# Designing a nanobody against a Eubacterium XRE family regulator

A surface that mixes opposite charges with nonpolar groups poses a chemical problem: covering the nonpolar parts can strip water from nearby charges, which then need new partners. The site considered here, on an XRE family transcriptional regulator from Eubacterium, spreads that mixture over helices, loops and a short strand.

Target sequence: MFYYNIKESGKRIKELRKAKGLTQEKLSEKIGISCQGLKMIECGINGARIDTFVYLAEVLDTTIDYLVLGRSCMVIDDE

Starting nanobody (VHH): EVQLVESGGGLVQPGGSLRLSCTASGMGAIVLRVGWYRQAPGNQRELAATIGMNGRPTYADSVKGRFTISRDKNTVYLQMNSLKPEDTAVYYCHLLVSYGGSTLATYWGQGTQVTVSS

The predicted pose of the binder on its target:
């Protein structure tokens, strides 16, 4: 069952940020929040607001569904 | 482990078209980003096109308007139109995946040669 796990969501944000070669400073600038705010989100101390997730999905070329729930329809099946 | 099978390369005249495909298979991994890189002789491997989970493509300036990346399930395609001699390179499929949590992996295809020459 999928649910919003703030710590796991923060890890997914961090992973995708790193995969795009973005620093926390650069990503926070692009999404319009403080660098400290992004750090707290990535560490799982604070949840992100819905509008922050919209900007994150845009900048990280992903979906809110993946960032919040870890859910995706792009899964490799072994057949 | 993910396996990548590339196809569609070859020899084509300037102005021609080719369609590359890359089919991924393997243990259940979430595809975060897939793309095509290319490497001409004597050059570093460079990005040509990528597509993320949201379906948004990104292109190098040198190929914009001529190349189109798309995906259909486990297969990613690169449609290359109006090919030029400077597009001659080995094209590599590149896959970024997650196995859940913070476990990321990167996979490369073996490469397929594209040669644009009269």
């Amino acid at each position: 069952m999928f649910y919003y796990n703030i710590k796991e969501s923060g890890k997914r944000i961090k992973e995708l940020r790193k995969a795009k070669g973005l620093t926390q400073e650069k990503l926070s600038e692009k999404i319009g929040i403080s660098c400290q705010g992004l750090k707290m989100i990535e560490c799982g101390i604070n949840g992100a607001r819905i509008d922050t997730f919209v900007y994150l999905a845009e900048v990280l070329d992903t979906t809110i569904d993946y960032l919040v729930l870890g859910r995706s329809c792009m899964v490799i099946d072994d057949e | 482990e993910v396996q990548l099978v590339e196809s569609g390369g070859g020899l084509v005249q300037p102005g021609g078209s080719l369609r590359l495909s890359c089919t991924a298979s393997g243990m259940g991994a979430i595809v975060l980003r897939v793309g095509w890189y290319r490497q001409a002789p004597g050059n570093q491997r460079e990005l040509a096109a990528t597509i993320g989970m949201n379906g948004r493509p990104t292109y190098a300036d040198s190929v914009k308007g001529r190349f189109t990346i798309s995906r259909d399930k486990n297969t990613v395609y690169l449609q290359m139109n109006s090919l030029k001699p400077e597009d001659t390179a080995v094209y590599y499929c590149h896959l970024l995946v997650s196995y859940g949590g913070s476990t990321l992996a990167t996979y490369w295809g073996q490469g397929t040669q594209v040669t644009v020459s009269s």

Residues are numbered sequentially along each chain, not by an antibody scheme. All structures and outcomes here are computed, and none is measured. Substitutions are always in the binder, within its variable loops CDR1, CDR2 and CDR3. Each candidate is compared with the parent sequence, the best design so far. The starting design has no reliable modelled placement on the target, so its contacts are unknown.

Candidate 1. G28->M, R56->Y and V97->N alter CDR1, CDR2 and CDR3 respectively. According to the prediction, they make the binder worse at holding the target, and they are dropped. A flexible glycine, a positive charge and a nonpolar side chain go at once, and without a dependable pose their effects cannot be separated.

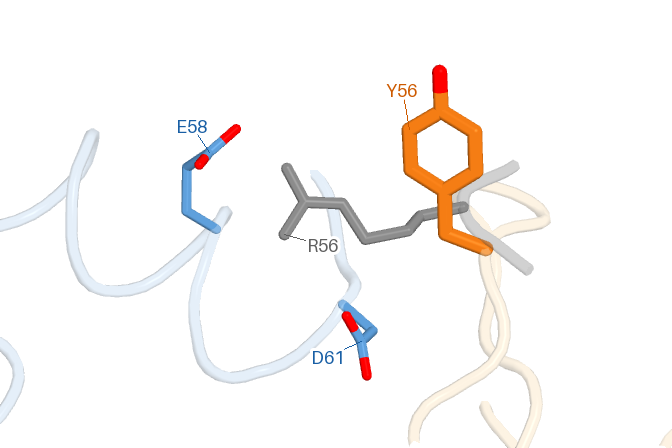
Binder R56->Y with target E58 and D61, showing the old side chain in gray, the new one in orange and target residues in blue. In every panel, a dashed line is a polar contact in that particular model; the text counts only contacts that most of the models share.

Candidate 2. G28->H and L32->D in CDR1 accompany R56->D in CDR2 and S98->D in CDR3. Carrying these, the binder is expected to attach less firmly, so the parent sequence stays. Three new carboxylates could be costly to take out of water, though the placement is too uncertain to show this.

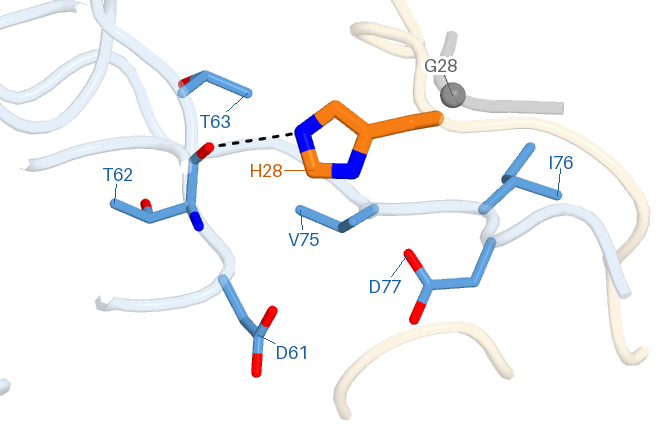
Binder G28->H with target D61 to T63 and V75 to D77, the old binder laid onto the new pose.

Candidate 3. A29->M lengthens a CDR1 side chain, and N54->D turns a CDR2 amide into an acid of similar shape. When they enter the parent sequence, predicted binding weakens, and neither is kept. No trustworthy contacts indicate whether bulk or charge is responsible.

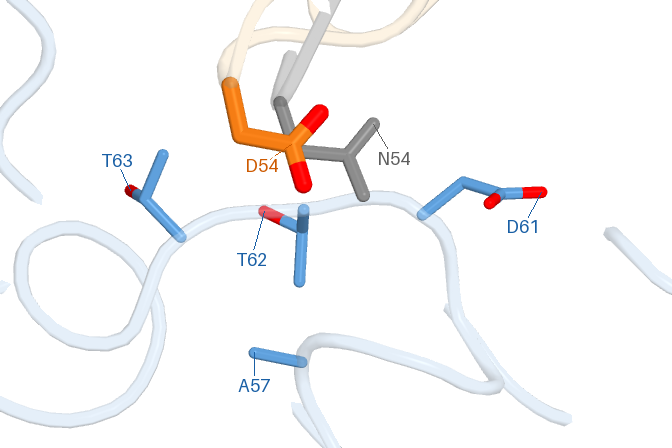
Binder N54->D with target A57, D61, T62 and T63.

Candidate 4. R56->P removes a CDR2 charge, and G101->V adds a branched side chain in CDR3. The computed effect is unfavorable, and the pair is discarded. Both restrict the backbone, which may exclude useful loop shapes, but the pose remains unresolved.

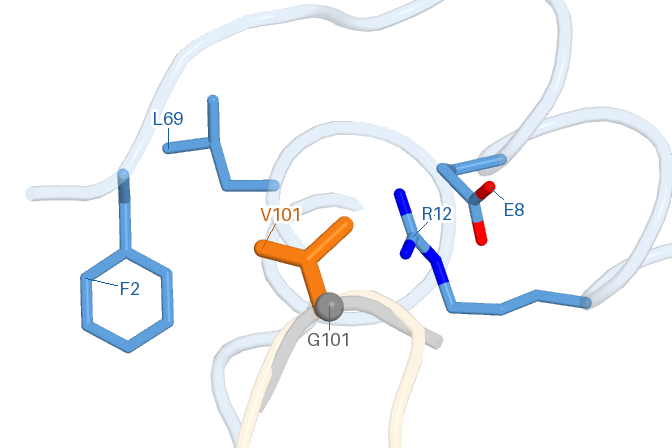
Binder G101->V with target F2, E8, R12 and L69, the old binder laid onto the new pose.

Candidate 5. G28->Y places an aromatic ring in CDR1, and S102->P stiffens CDR3. The pair is worth a look because, despite the marked chemical change, predicted binding hardly moves. The parent sequence stays. With no settled pose, two harmless substitutions cannot be told from two that cancel.

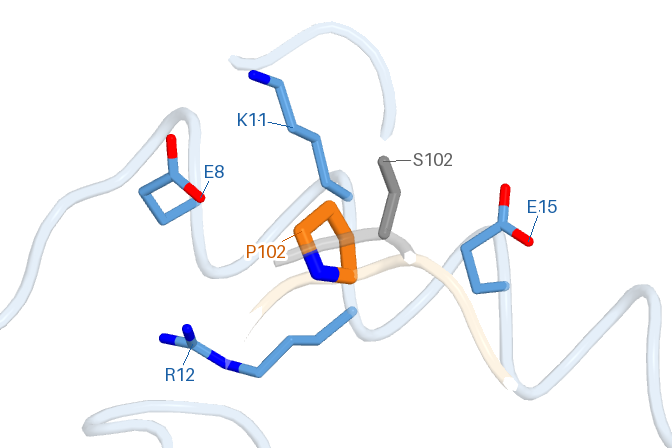
Binder S102->P with target E8, K11, R12 and E15.

Candidate 6. G52->S in CDR2 joins S98->N and G101->R in CDR3. The prediction has this binder holding the target less well, and it is set aside. Each new residue is larger and polar, so crowding is conceivable, but there is no reliable interface to inspect.

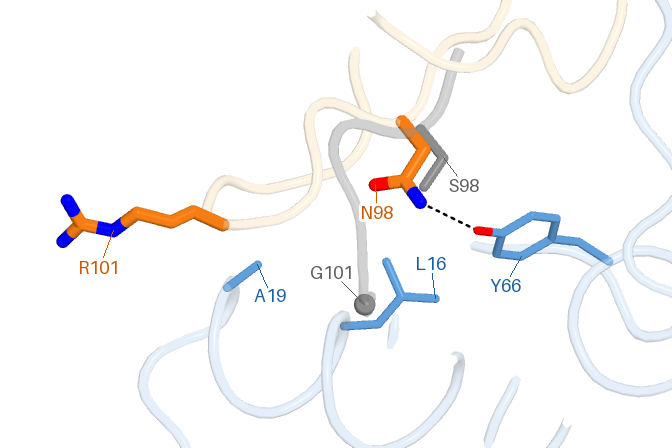
Binder S98->N and G101->R with target L16, A19 and Y66, the old binder laid onto the new pose.

Candidate 7. I30->W and V31->H in CDR1, with L104->N in CDR3, replace three aliphatic side chains. With them, the binder is predicted to attach less firmly, and the originals stay. Rigid rings and a polar amide might pack less readily, although the uncertain placement leaves this a guess.

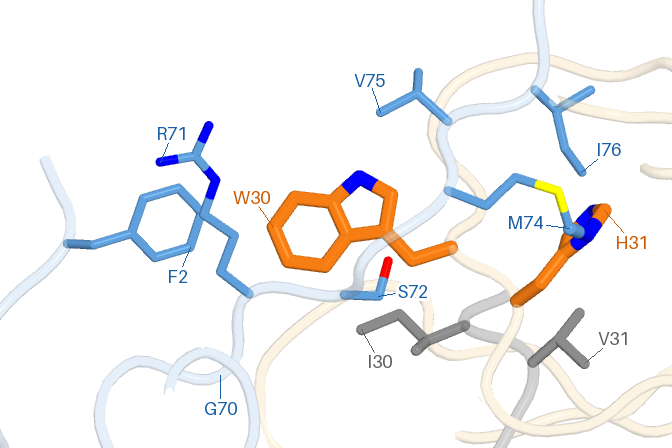
Binder I30->W and V31->H with target F2, G70 to S72 and M74 to I76.

Candidate 8. L32->F in CDR1 and L95->F in CDR3 keep both positions nonpolar while enlarging them. Once they are introduced, computed binding weakens, so neither carries forward. Size or shape may be the difficulty, but the model offers no credible contacts to test that.

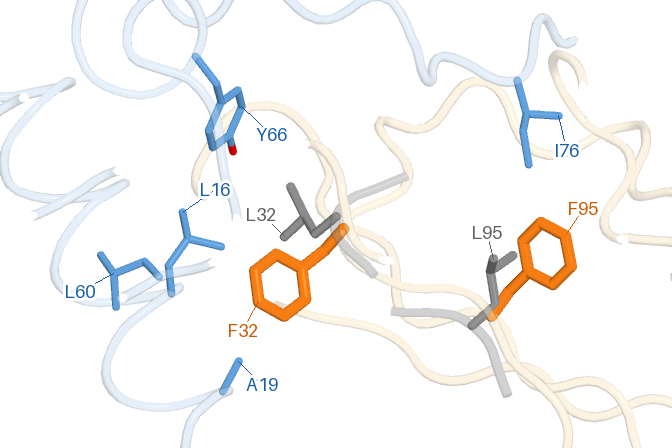
Binder L32->F and L95->F with target L16, A19, L60, Y66 and I76.

Candidate 9. R56->Q neutralizes a CDR2 charge, while L96->M and L104->H replace two CDR3 leucines. The predicted effect is essentially nil, the pose stays uncertain, and the parent sequence is retained. Glutamine preserves some of arginine's reach and methionine much of leucine's nonpolar bulk, which may explain the tolerance.

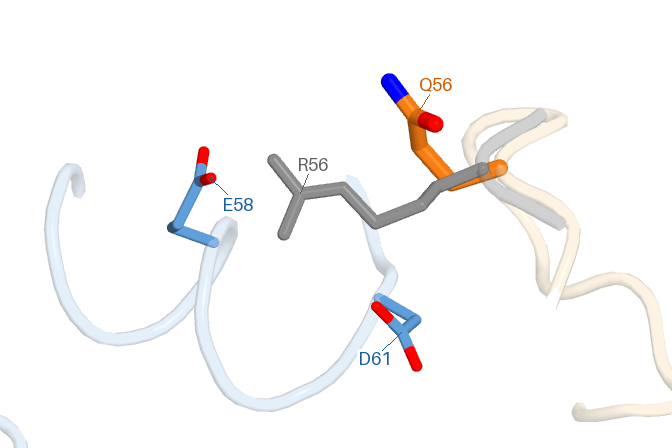
Binder R56->Q with target E58 and D61.

Candidate 10. L32->S in CDR1 and L104->V in CDR3 shorten two leucines. They merit attention because they impair predicted binding, and both are dropped. Lost nonpolar surface is a possible cause, unconfirmed by any dependable pose. Acidic, aromatic and small polar replacements for binder L32 have now all appeared in losing combinations.

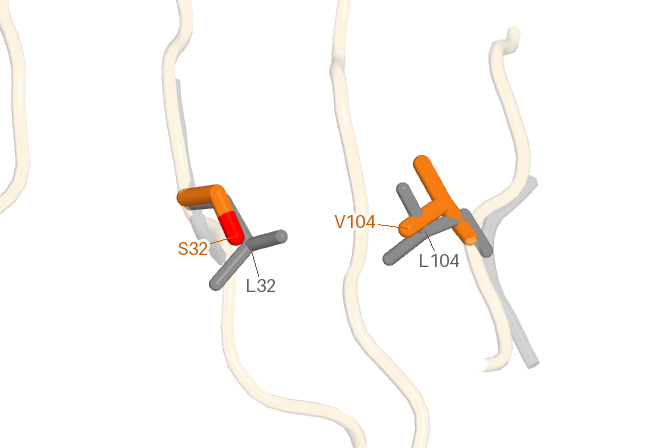
Binder L32->S and L104->V, the old binder laid onto the new pose, with no target residue close enough to draw.

Candidate 11. A29->G loosens CDR1, R56->D reverses a CDR2 charge, and L96->F enlarges a CDR3 side chain. According to the prediction, the binder holds the target less well, so the parent sequence stands. Its placement is again too doubtful to supply an explanation.

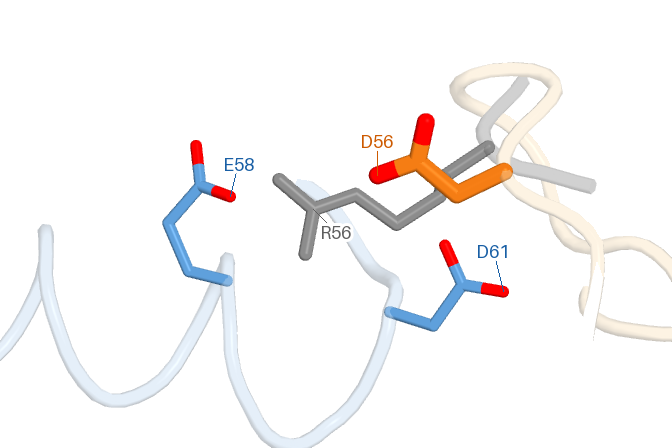
Binder R56->D with target E58 and D61.

Candidate 12. G28->K and V34->M in CDR1 accompany M53->N in CDR2, all at positions whose contacts are unknown. Carrying them, the binder is predicted to attach far more firmly, and this becomes the parent sequence. A credible pose now appears. Binder K28 lies against target D77, while binder N53 hydrogen-bonds to target T62 and rests against target T62 and M74. Binder M34 has no consistent contact. A lysine beside the acidic tail and a compact amide beside a hydroxyl could anchor two loops together, though no single substitution can claim the gain.

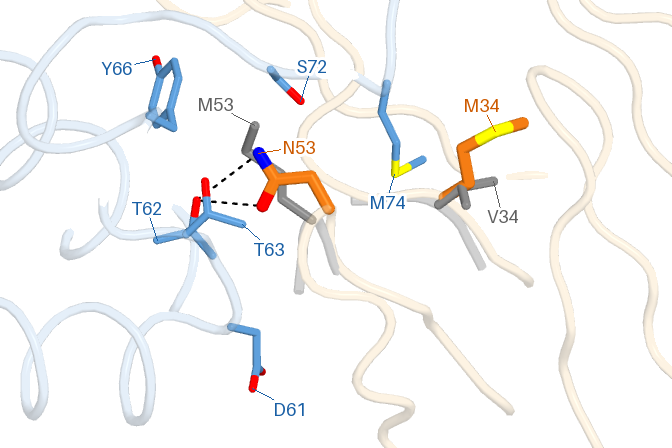
Binder M53->N and V34->M with target D61 to T63, Y66, S72 and M74.

Candidate 13. G52->A and P57->L in CDR2 come with G100->E and T106->N in CDR3. Binder G52 only grazes target D61 and M74, and the other three have no persistent contact. When the four enter the parent sequence, predicted binding improves, and all carry forward. Binder A52 now packs against target D61, while the other new residues still lack steady partners. Elsewhere, binder I30 gains target R71 and S72, and binder M34 meets target M74, although binder R33 loses a hydrogen bond to the backbone of target A19. The added methyl may fill a small gap, but the accompanying substitutions could equally help by reshaping the loops.

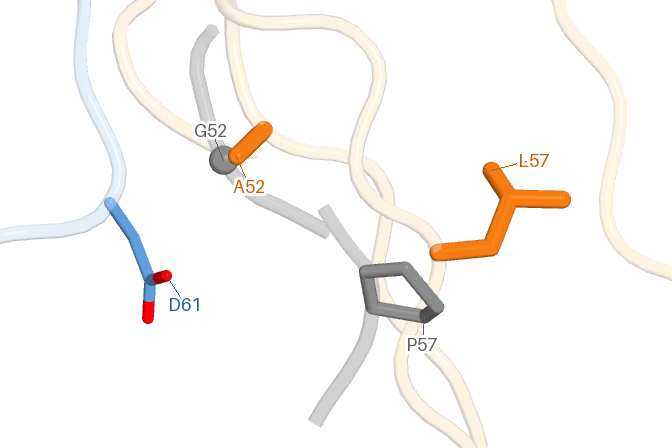
Binder G52->A and P57->L with target D61.

Candidate 14. The substitutions are A29->Y and I30->L in CDR1 and G101->S in CDR3. Binder A29 shares a backbone hydrogen bond with target I76, binder I30 sits against target Y66, R71 and S72, and the backbone of binder G101 bonds to target R12. The computed effect is unfavorable, and the set is dropped. Both backbone bonds survive, and new hydrogen bonds link binder S101 to target E8 and the backbone of binder V31 to target S72. However, binder L30 no longer packs against target Y66. Isoleucine's branching may fit that ring better, and the extra hydrogen bonds do not rescue the combination.

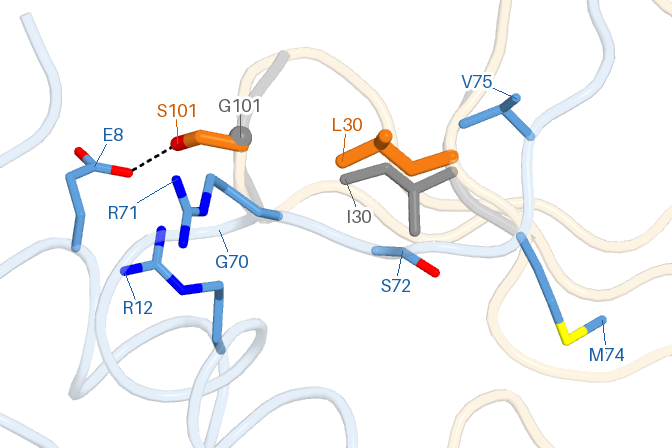
Binder I30->L and G101->S with target E8, R12, G70 to S72, M74 and V75.

Candidate 15. R33->E and L95->E put acids into CDR1 and CDR3. Binder R33 sits near the similarly charged target K20, and binder L95 lies against target I76. The pair is worth a look because it improves predicted binding, and it joins the parent sequence. Each glutamate only brushes its predecessor's neighbor. Binder N53 gains a backbone-to-backbone hydrogen bond with target D61 but leaves target M74, binder S102 gains target R12, and binder L32 leaves target L16. Relief of repulsion beside target K20 is a plausible reason, although the two substitutions are not tested apart.

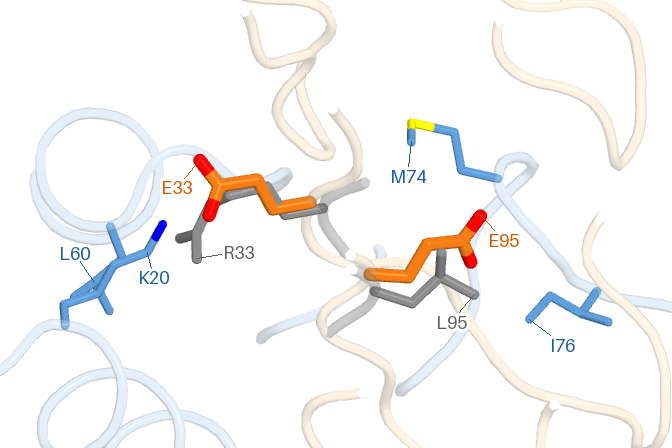
Binder R33->E and L95->E with target K20, L60, M74 and I76.

Candidate 16. M27->E in CDR1 is paired with S98->R in CDR3. Binder M27 lightly touches target I76 and D78, while binder S98 both packs against and hydrogen-bonds to target Y66. According to the prediction, the pair makes the binder worse at holding the target, and it is discarded. Binder R98 forms a salt bridge with target E15, but approaches the positive target K11 and gives up the tyrosine. Binder E27 merely grazes target I76. Some packing is gained elsewhere, yet binder I30 loses target R71 and S72, and binder N53 loses its backbone bond to target D61. A salt bridge beside a like charge may be poor compensation for serine's close fit.

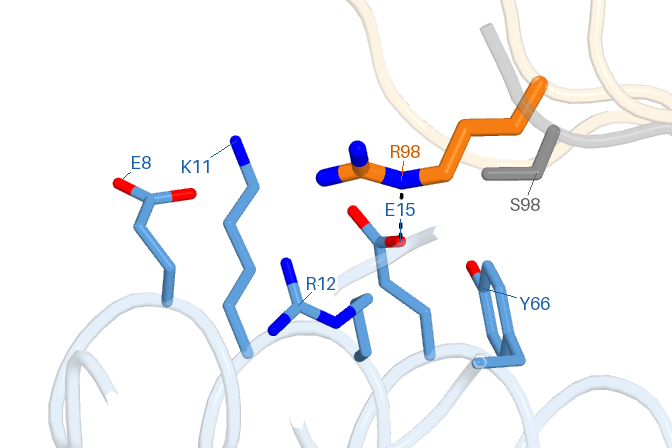
Binder S98->R with target E8, K11, R12, E15 and Y66.

Candidate 17. N54->Y in CDR2 accompanies V97->L and S102->K in CDR3. Binder N54 rests on target D61 and T62, binder V97 skims target I76, and binder S102 lies against target K11 and R12. With these substitutions, the binder is expected to attach far less firmly, and none is kept. Binder Y54 adds a hydrogen bond to target D61 and reaches target T63, and binder L97 still only skims its partner, but binder K102 has no stable contact. Binder M27 and V31 gain interactions, while binder V2 and I30 lose packing. Repulsion between the new lysine and the two basic target residues could be shifting the interface, though the other substitutions may share the blame.

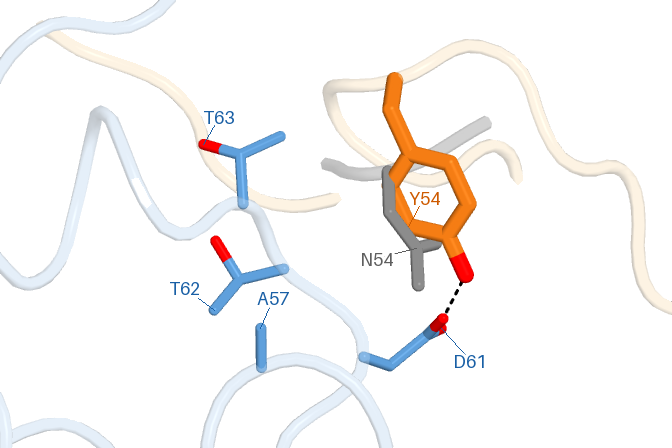
Binder N54->Y with target A57, D61, T62 and T63.

Candidate 18. K28->Y in CDR1 comes with S102->A in CDR3. In the parent sequence, binder K28 now lies against target D78, and binder S102 against target K11 and R12. When both substitutions are introduced, predicted binding improves, and they are kept. Binder Y28 covers target V75 and D77, and binder A102 retains both of serine's partners. Binder framework residue N74 gains a hydrogen bond to target D78, while binder L104 loses target L16. The ring may offer the strand a broader surface, while alanine remains small and neutral. Tyrosine at this position brings no net gain in candidate 5, so any benefit probably depends on the surrounding sequence.

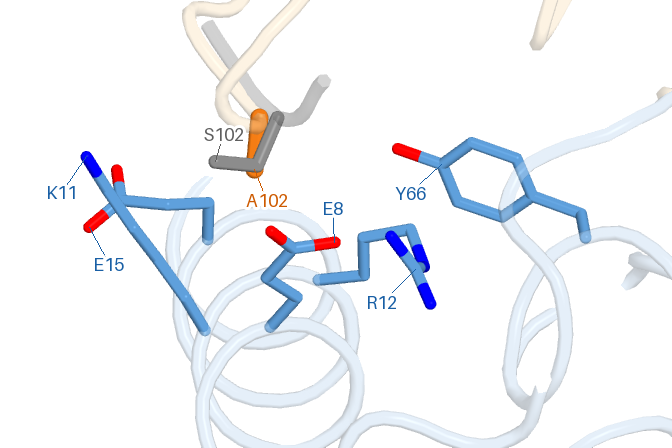
Binder S102->A with target E8, K11, R12, E15 and Y66.

Candidate 18 is the best design overall, with a confidently modelled interface and far better predicted binding than the start. It carries G28->Y, R33->E, V34->M, G52->A, M53->N, P57->L, L95->E, G100->E, S102->A and T106->N.

Final sequence: EVQLVESGGGLVQPGGSLRLSCTASGMYAIVLEMGWYRQAPGNQRELAATIANNGRLTYADSVKGRFTISRDKNTVYLQMNSLKPEDTAVYYCHELVSYEGATLANYWGQGTQVTVSS

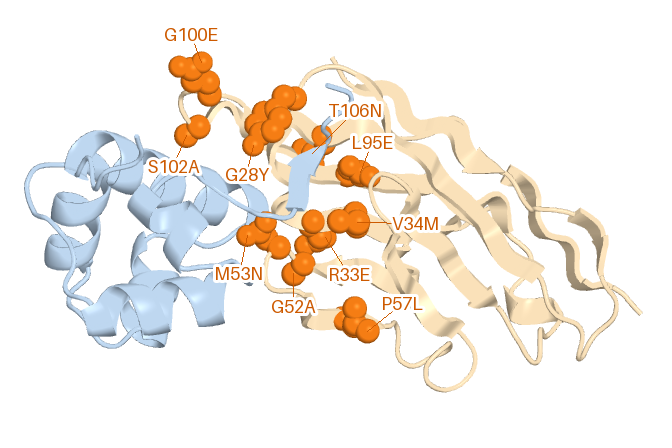
The whole final complex, with the target pale blue, the binder pale orange and side chains that differ from the start as orange spheres.

The predictions favor a CDR1 that runs along the target's strand, with binder A29 and V31 bonding backbone to backbone with target I76 and M74. Aromatic Y28 and nonpolar V31 and M34 on the binder cover that strand, helped by its framework residues V2, A24 and R71. Around target Y66, the favored binder residues are aliphatic I30 and L32 and the small hydrogen-bonding S98.

At the polar patches, the predictions favor compact residues and complementary charges. Binder A52, N53 and N54 fit around target D61 and T62. In the final model, binder R56 forms salt bridges with target E58 and D61, and binder E33 forms one with target K20. Small, neutral binder G101 and A102 suit the region of target K11 and R12, while binder L96 and L104 cover target A19 and E15.

The predictions argue against positive charge at binder positions 33, 98 and 102, which face basic target residues, and against disturbing the contacts around target Y66, even in exchange for a new hydrogen bond or salt bridge. Because every candidate combines substitutions, each of these preferences remains an inference.